# Designing a nanobody against a DUF1036 protein

The target is a DUF1036 domain-containing protein from Succinivibrionaceae. The site spans strands and loops, mixing acidic, polar and hydrophobic side chains.

Target sequence: MRQLIYGAVAALLMTSFMASAQATVRIDIKNDSTEDCSVALNARIDHTKWLTVGWYVYAAGEEAPIILDEVNDIRAVYLYHDCSLKVGENDETKRAWVKVNRKFSDTVPMDGQEGYEEVTFIRLQQSQYVIPSF

Starting nanobody: EVQLVESGGGLVQPGGSLRLSCAASGRTDDTLLYGWFRQAPGKGRELVASIVTSSDNTYYPDSVEGRFTISRDNAKRMVYLQMNSLRAEDTAVYYCAASRKISSEESYDYWGQGTQVTVSS

Here is the predicted structure of the unmutated complex.
């Protein structure tokens, strides 16, 4: 009787784990540079809607995750950082608008809006990104 | 590694105009953002204009919108702040600042020494 109750609690834990319809991506970012760097992300959420969010500030040498809810595929996430992001020959890119000087979280297009700037994001291939030391 | 030197401050009557200049020297190629900040006595420092070097896109807070204009002359490595319709509350020390980051908020990398603007009858 009590094992069935604890089995139900374990099934609830397994059900919560297995029944999670929650789309969540964890991105582990490390700043290997000698400066503070700020990160913005552009991610597809809920079919055709895109989230653009920043600024996540990483002190020199800092490592910390960003958790994106409603994102279920790391390859639907694009990254910009303002420590001279280098676009490699094989990088897929996307242009998106970030808020100058201020943090932001936008789920509608901000094209051409005052206080915004269009920058080049690179598509993530994996859940880890390192801002290089230069 | 960037040096900034402001000039053009002074005493002006309400409704008057001033043009501030900021000479940038050193390694300026990496600068993404120039800004003008001001600090009145007993107040925090506030951004009053910024310009993105790649696009010349500008930003102004509501308190100065329509009255202040930031501009630059890249060939001369100059940044300007044209201030029109000046008011007593514009009295402050004005600082030129530069950032290598577009997200800088109020923590720009390089700062000038400031120039005083006094608006008084």
């Amino acid at each position: 009787m009590r094992q069935l109750i604890y089995g139900a609690v374990a099934a609830l834990l397994m059900t919560s784990f297995m029944a999670s319809a929650q789309a969540t991506v964890r991105i582990d970012i490390k700043n290997d540079s000698t400066e503070d760097c700020s990160v913005a992300l552009n991610a597809r959420i809920d079919h055709t809607k895109w989230l653009t969010v920043g600024w996540y500030v990483y002190a020199a040498g800092e490592e910390a995750p960003i958790i994106l809810d409603e994102v279920n595929d790391i390859r639907a996430v694009y990254l910009y950082h303002d420590c001279s992001l280098k676009v490699g020959e094989n990088d897929e890119t996307k242009r998106a608008w970030v808020k100058v000087n201020r943090k932001f979280s936008d789920t509608v297009p901000m094209d051409g809006q005052e206080g915004y700037e269009e920058v080049t994001f690179i598509r993530l291939q994996q859940s880890q990104y390192v801002i290089p030391s230069f | 590694e960037v040096q900034l030197v402001e000039s053009g401050g002074g005493l002006v009557q309400p409704g008057g105009s001033l043009r501030l200049s900021c000479a940038a020297s050193g390694r300026t190629d990496d600068t993404l953002l120039y800004g003008w900040f001001r600090q009145a006595p007993g107040k925090g420092r506030e951004l009053v204009a910024s310009i993105v070097t790649s696009s010349d896109n500008t930003y102004y807070p509501d308190s100065v919108e329509g009255r202040f204009t930031i501009s630059r002359d890249n060939a001369k490595r100059m940044v300007y702040l044209q201030m029109n319709s000046l008011r007593a509350e514009d009295t402050a020390v004005y600082y030129c600042a530069a950032s290598r980051k577009i997200s800088s908020e109020e923590s720009y990398d390089y700062w000038g020494q400031g120039t005083q603007v006094t608006v008084s009858s």

Numbering runs sequentially along each chain, with no antibody scheme, and mutations are always in the binder. All structures and binding outcomes are computational estimates, and none has been measured. Each candidate is built from and compared with the reference, the best design so far.

## 1. Y59W

Problem: Does Y59W in CDR2 leave the nanobody binding better or worse than the reference?

Solution: Better, by prediction, and it is kept. Both rings rest against target G115; the broader tryptophan may cover that glycine's backbone more fully.

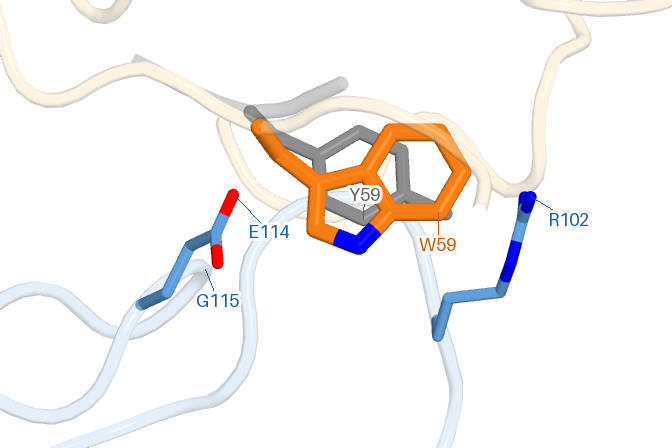
Y59W near target R102, E114 and G115, with the old side chain gray, the new one orange and target residues blue. These views use one predicted model apiece and draw its polar contacts as dashes; the text goes by what most predictions agree on, which may be fewer bonds.

## 2. L33F

Problem: What is the expected outcome of L33F in CDR1?

Solution: Probably greatly diminished binding. Leucine contacts target V100, whereas the candidate cannot be placed reliably. The ring may be too bulky here.

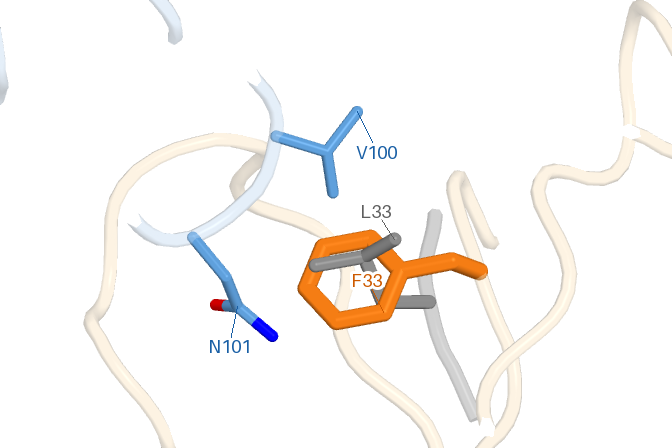
L33F near target V100 and N101.

## 3. K101Y

Problem: Where does K101Y in CDR3 belong: stronger binder, weaker binder or no change?

Solution: A much weaker predicted binder, with no dependable binding mode. Lysine forms a salt bridge with target E35 and touches D82, so this acidic patch likely needs a positive partner.

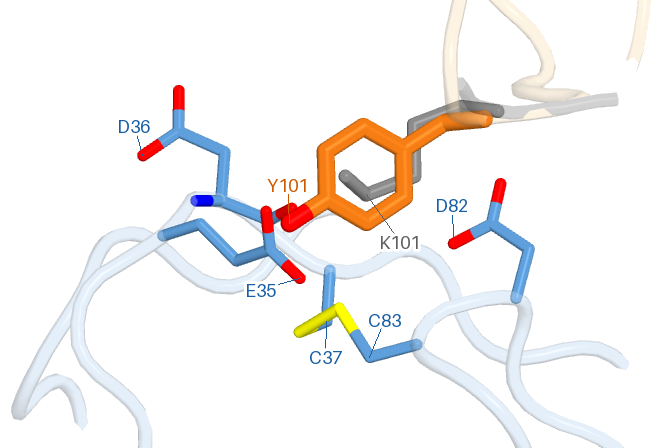
K101Y overlaid on the reference pose, near target E35, D36 and D82.

## 4. R100Q

Problem: Would swapping the reference for the R100Q candidate improve our hit?

Solution: No, a large setback is predicted, and the pose is uncertain. Neutral glutamine cannot keep this CDR3 arginine's salt bridge to target E35, again suggesting that charge matters.

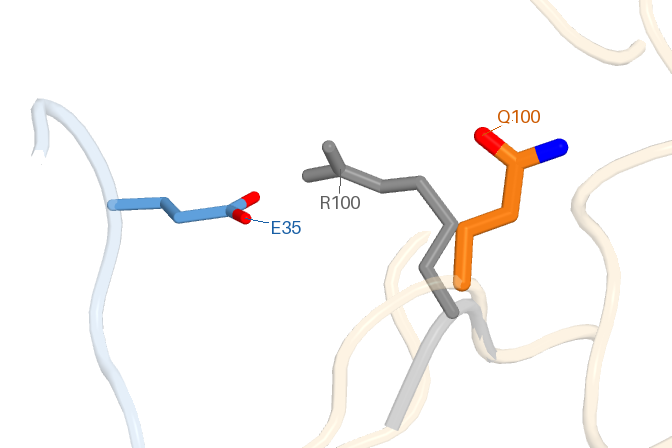
R100Q overlaid on the reference pose, near target E35.

## 5. S55K and Y108F

Problem: Does combining S55K in CDR2 with Y108F in CDR3 help or hurt?

Solution: It hurts predicted binding badly, leaving no trustworthy pose. The serine hydrogen-bonds to target E117 and the tyrosine to target N101. Both hydroxyls disappear, so either mutation could be responsible.

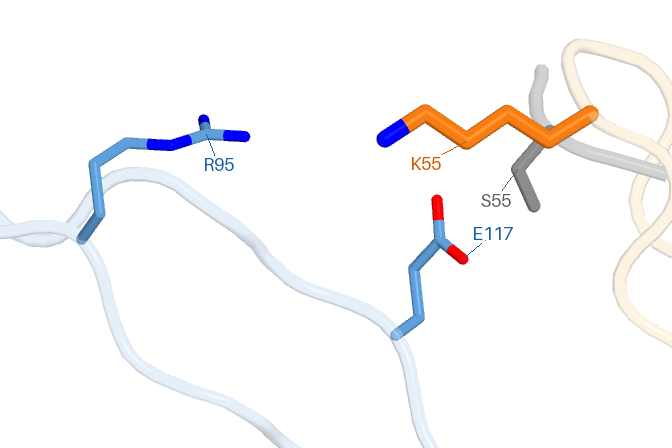
S55K overlaid on the reference pose, near target R95 and E117.

## 6. I102L

Problem: Is binding better or worse with I102L in CDR3?

Solution: Better, as modelled, and it carries forward. Leucine retains packing against target W55, Y80 and E117 and the backbone bond to N101, but loses V100. These contacts do not explain the gain.

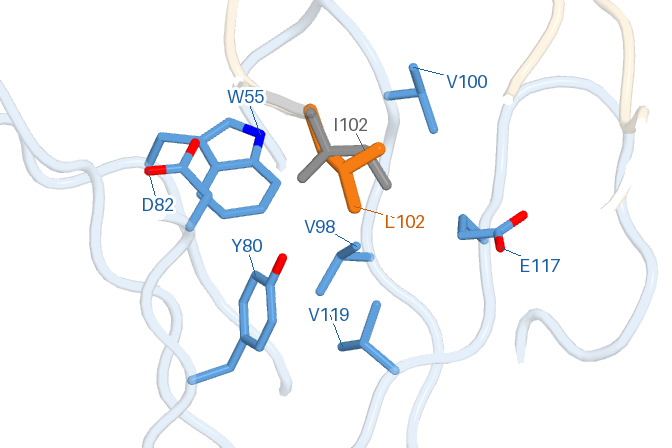
I102L among target W55, Y80, V100 and E117.

## 7. S103G

Problem: What should we expect from S103G in CDR3?

Solution: Probably improved binding, making this the reference. Serine's side-chain hydrogen bonds to target S38 and D82 go, as does its packing on W55. Glycine keeps the backbone bond to D82 and adds one to target N101, perhaps because its flexibility lets the loop settle differently.

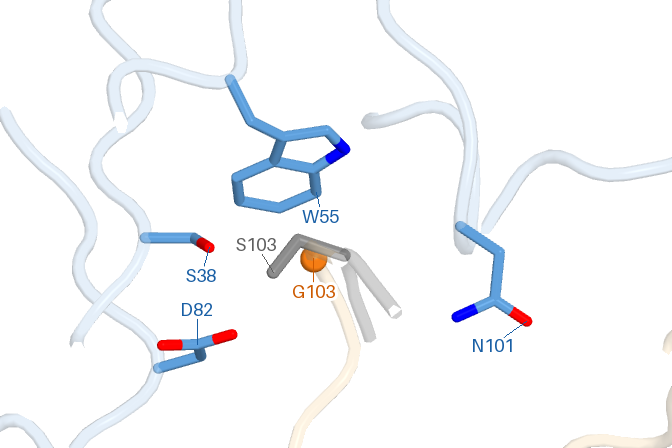
S103G near target S38, W55, D82 and N101.

## 8. S54P

Problem: Does S54P in CDR2 count as stronger, weaker or unchanged?

Solution: Weaker, by prediction. Serine hydrogen-bonds to target E117; proline has no donor to offer and makes no lasting contact.

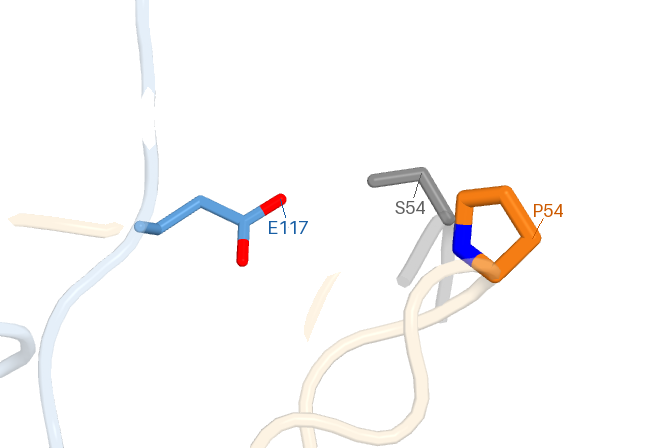
S54P near target E117.

## 9. S54T

Problem: Would adopting S54T improve on the reference?

Solution: No, the computed change is lateral, so serine stays. Threonine preserves the bond to target E117. Alongside the proline result, this suggests that the hydroxyl is what counts.

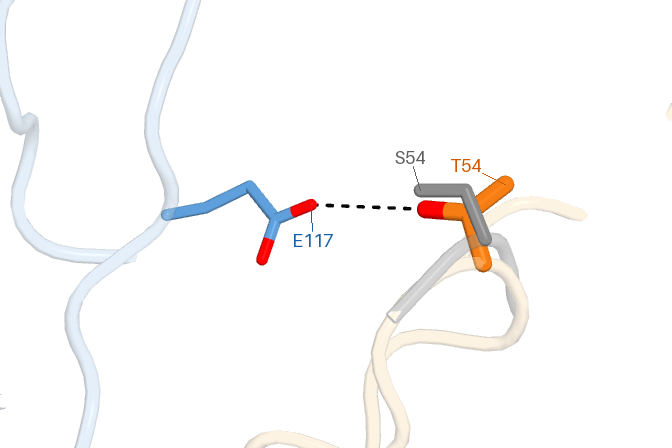
S54T near target E117.

## 10. S50N and L102I

Problem: Does S50N in CDR2, paired with the reversion L102I, help or hurt?

Solution: Neither, by prediction, and the reference stands. Asparagine hydrogen-bonds to target N101, which serine now only grazes, and isoleucine adds packing against target Y80, V100 and E117. Extra contacts need not mean a better design.

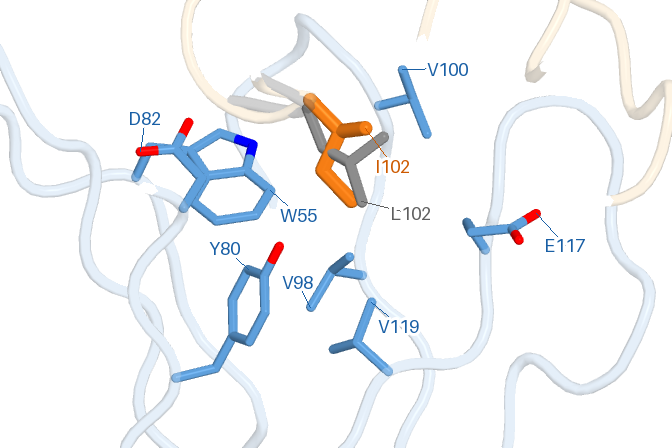
L102I among target W55, Y80, V100 and E117.

## 11. L32K and E105L

Problem: Do L32K in CDR1 and E105L in CDR3 leave binding better or worse?

Solution: Better, as computed, and both are kept. Position 105 trades a salt bridge to target R102 and contact with N101 for packing against W55, V57, R102 and K103. Position 32 has no stable contact before or after. Hydrophobic burial of the new leucine is a plausible cause, though neither mutation is tested alone.

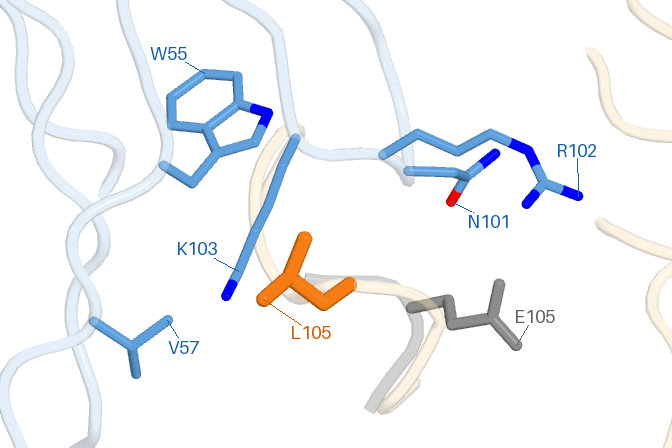
E105L near target W55, V57, R102 and K103.

## 12. E106A

Problem: What is the likely outcome of E106A in CDR3?

Solution: Probably unchanged binding, so the reference stays. Glutamate touches target N101 and pairs with R102, while alanine does neither. Those contacts may be dispensable, or offset by new backbone bonds from binder L102 and G103 to N101.

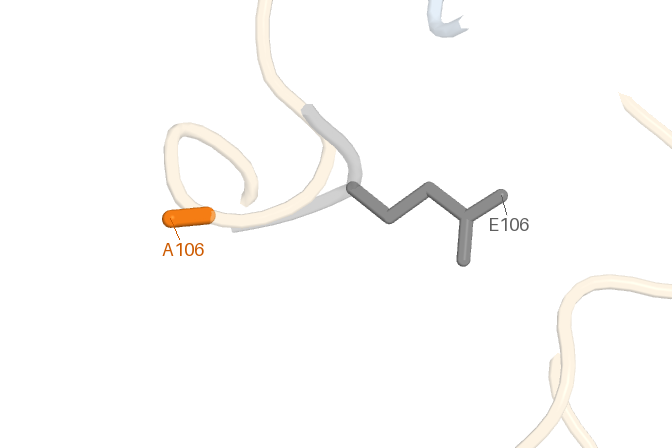
E106A, with the old binder overlaid on the new pose and no target residue close enough to draw.

## 13. S50L

Problem: How would you classify S50L: stronger, weaker or no change?

Solution: A weaker predicted binder. Serine's hydrogen bond to target N101, present again in this reference, gives way to packing on V100 and N101. Binder L47 and E106 also lose contact with N101, suggesting that leucine unsettles its neighbours.

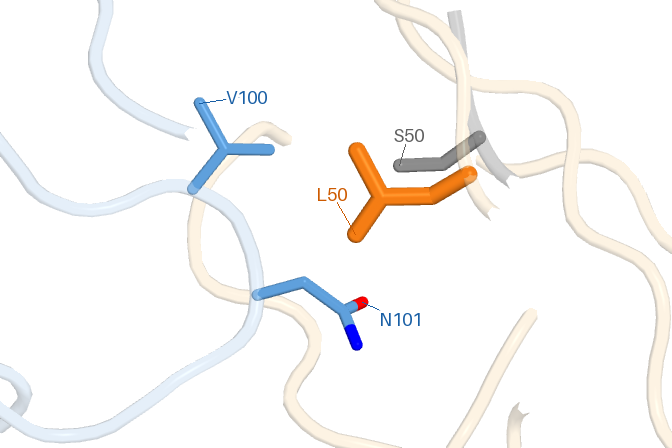
S50L near target V100 and N101.

## 14. S50L and E106A

Problem: Would taking S50L and E106A together improve our hit?

Solution: Yes, an improvement is predicted, and both carry forward. Leucine again lies against target V100 and N101, and alanine gives up the salt bridge to R102. The binder's backbone gains bonds from G103 to target N101 and from S104 to target S38. Since neither mutation helps alone, trimming residue 106 may let CDR3 adjust to the leucine.

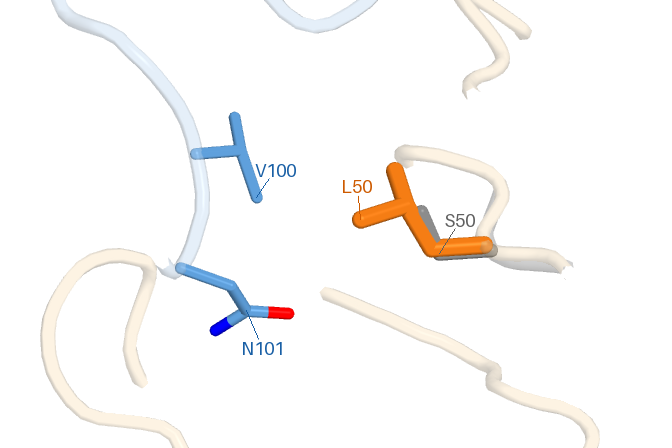
S50L near target V100 and N101.

## 15. K101R

Problem: Does K101R help or hurt?

Solution: Neither, as modelled, so lysine remains. Arginine keeps the salt bridge to target E35, while its hydrogen bond goes to the backbone of D82 instead of D36. Given the tyrosine result, positive charge appears to be the requirement.

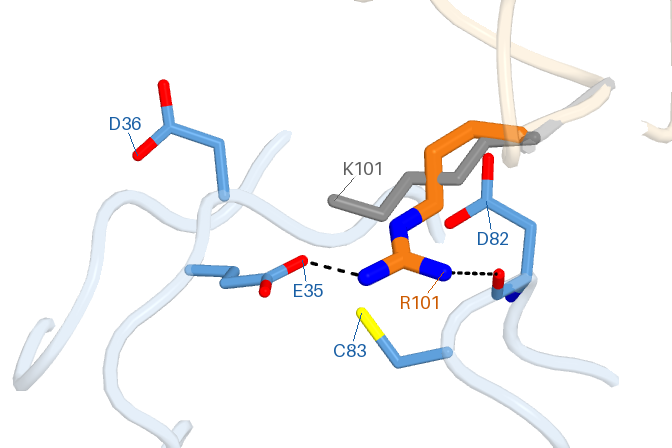
K101R near target E35, D36, D82 and C83.

## 16. V52Y

Problem: Is binding better or worse with V52Y in CDR2?

Solution: Far worse, by prediction. Valine touches target E117, and tyrosine also reaches V100, G115 and Y116. However, binder N57 and T58 lose their bonds to the target backbone at Y116 and G115, so the ring may wedge CDR2 away.

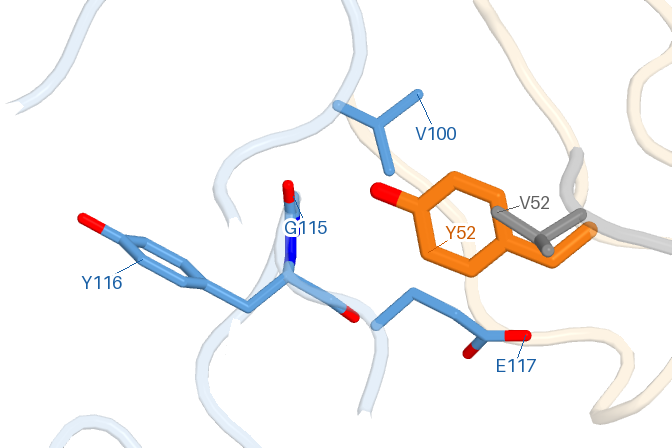
V52Y near target V100, G115, Y116 and E117.

## 17. G103E and L105W

Problem: What outcome do you expect from G103E with L105W?

Solution: Probably greatly diminished binding. Glutamate lies against target S38, W55 and N101 but loses glycine's backbone bonds to N101, while tryptophan loses leucine's contact with that residue. Repulsion from target D82 or excess bulk could be responsible; the two mutations are not separated.

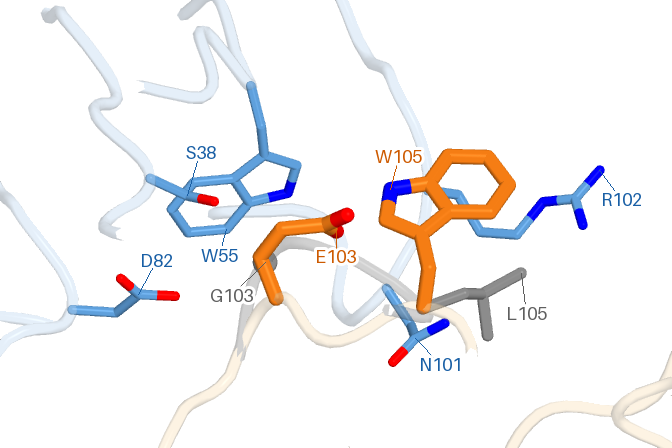
G103E and L105W near target S38, W55, D82, N101 and R102.

## The resulting design

Candidate 14 is the best overall and is predicted to bind far better than the start, with a confidently modelled interface. It carries L32K, S50L, Y59W, I102L, S103G, E105L and E106A.

Final sequence: EVQLVESGGGLVQPGGSLRLSCAASGRTDDTKLYGWFRQAPGKGRELVALIVTSSDNTWYPDSVEGRFTISRDNAKRMVYLQMNSLRAEDTAVYYCAASRKLGSLASYDYWGQGTQVTVSS

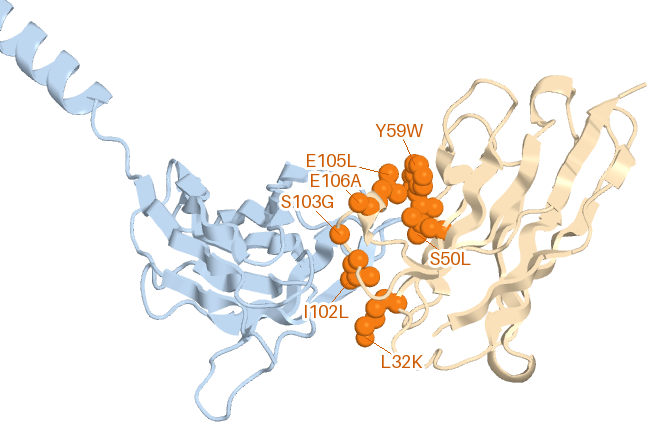
The final complex, with the target pale blue, the binder pale orange and side chains that differ from the start as orange spheres.

## What this target wants

The predictions favor positive side chains at binder positions 100 and 101, facing target E35, and small hydroxyl-bearing residues facing target E117, at 54 and possibly 55. Tryptophan is preferred to tyrosine at 59, against target G115.

Around target V100 and N101, they favor leucine at binder positions 33 and 102 and glycine at 103, whose backbone bonds to N101. Binder Y108 also hydrogen-bonds there. Leucine at 105 is supported only alongside L32K, and leucine at 50 helps only with alanine at 106.

They argue against aromatic rings at binder positions 33 and 52, proline at 54, neutral residues at 100 or 101, and the pairs S55K with Y108F and G103E with L105W.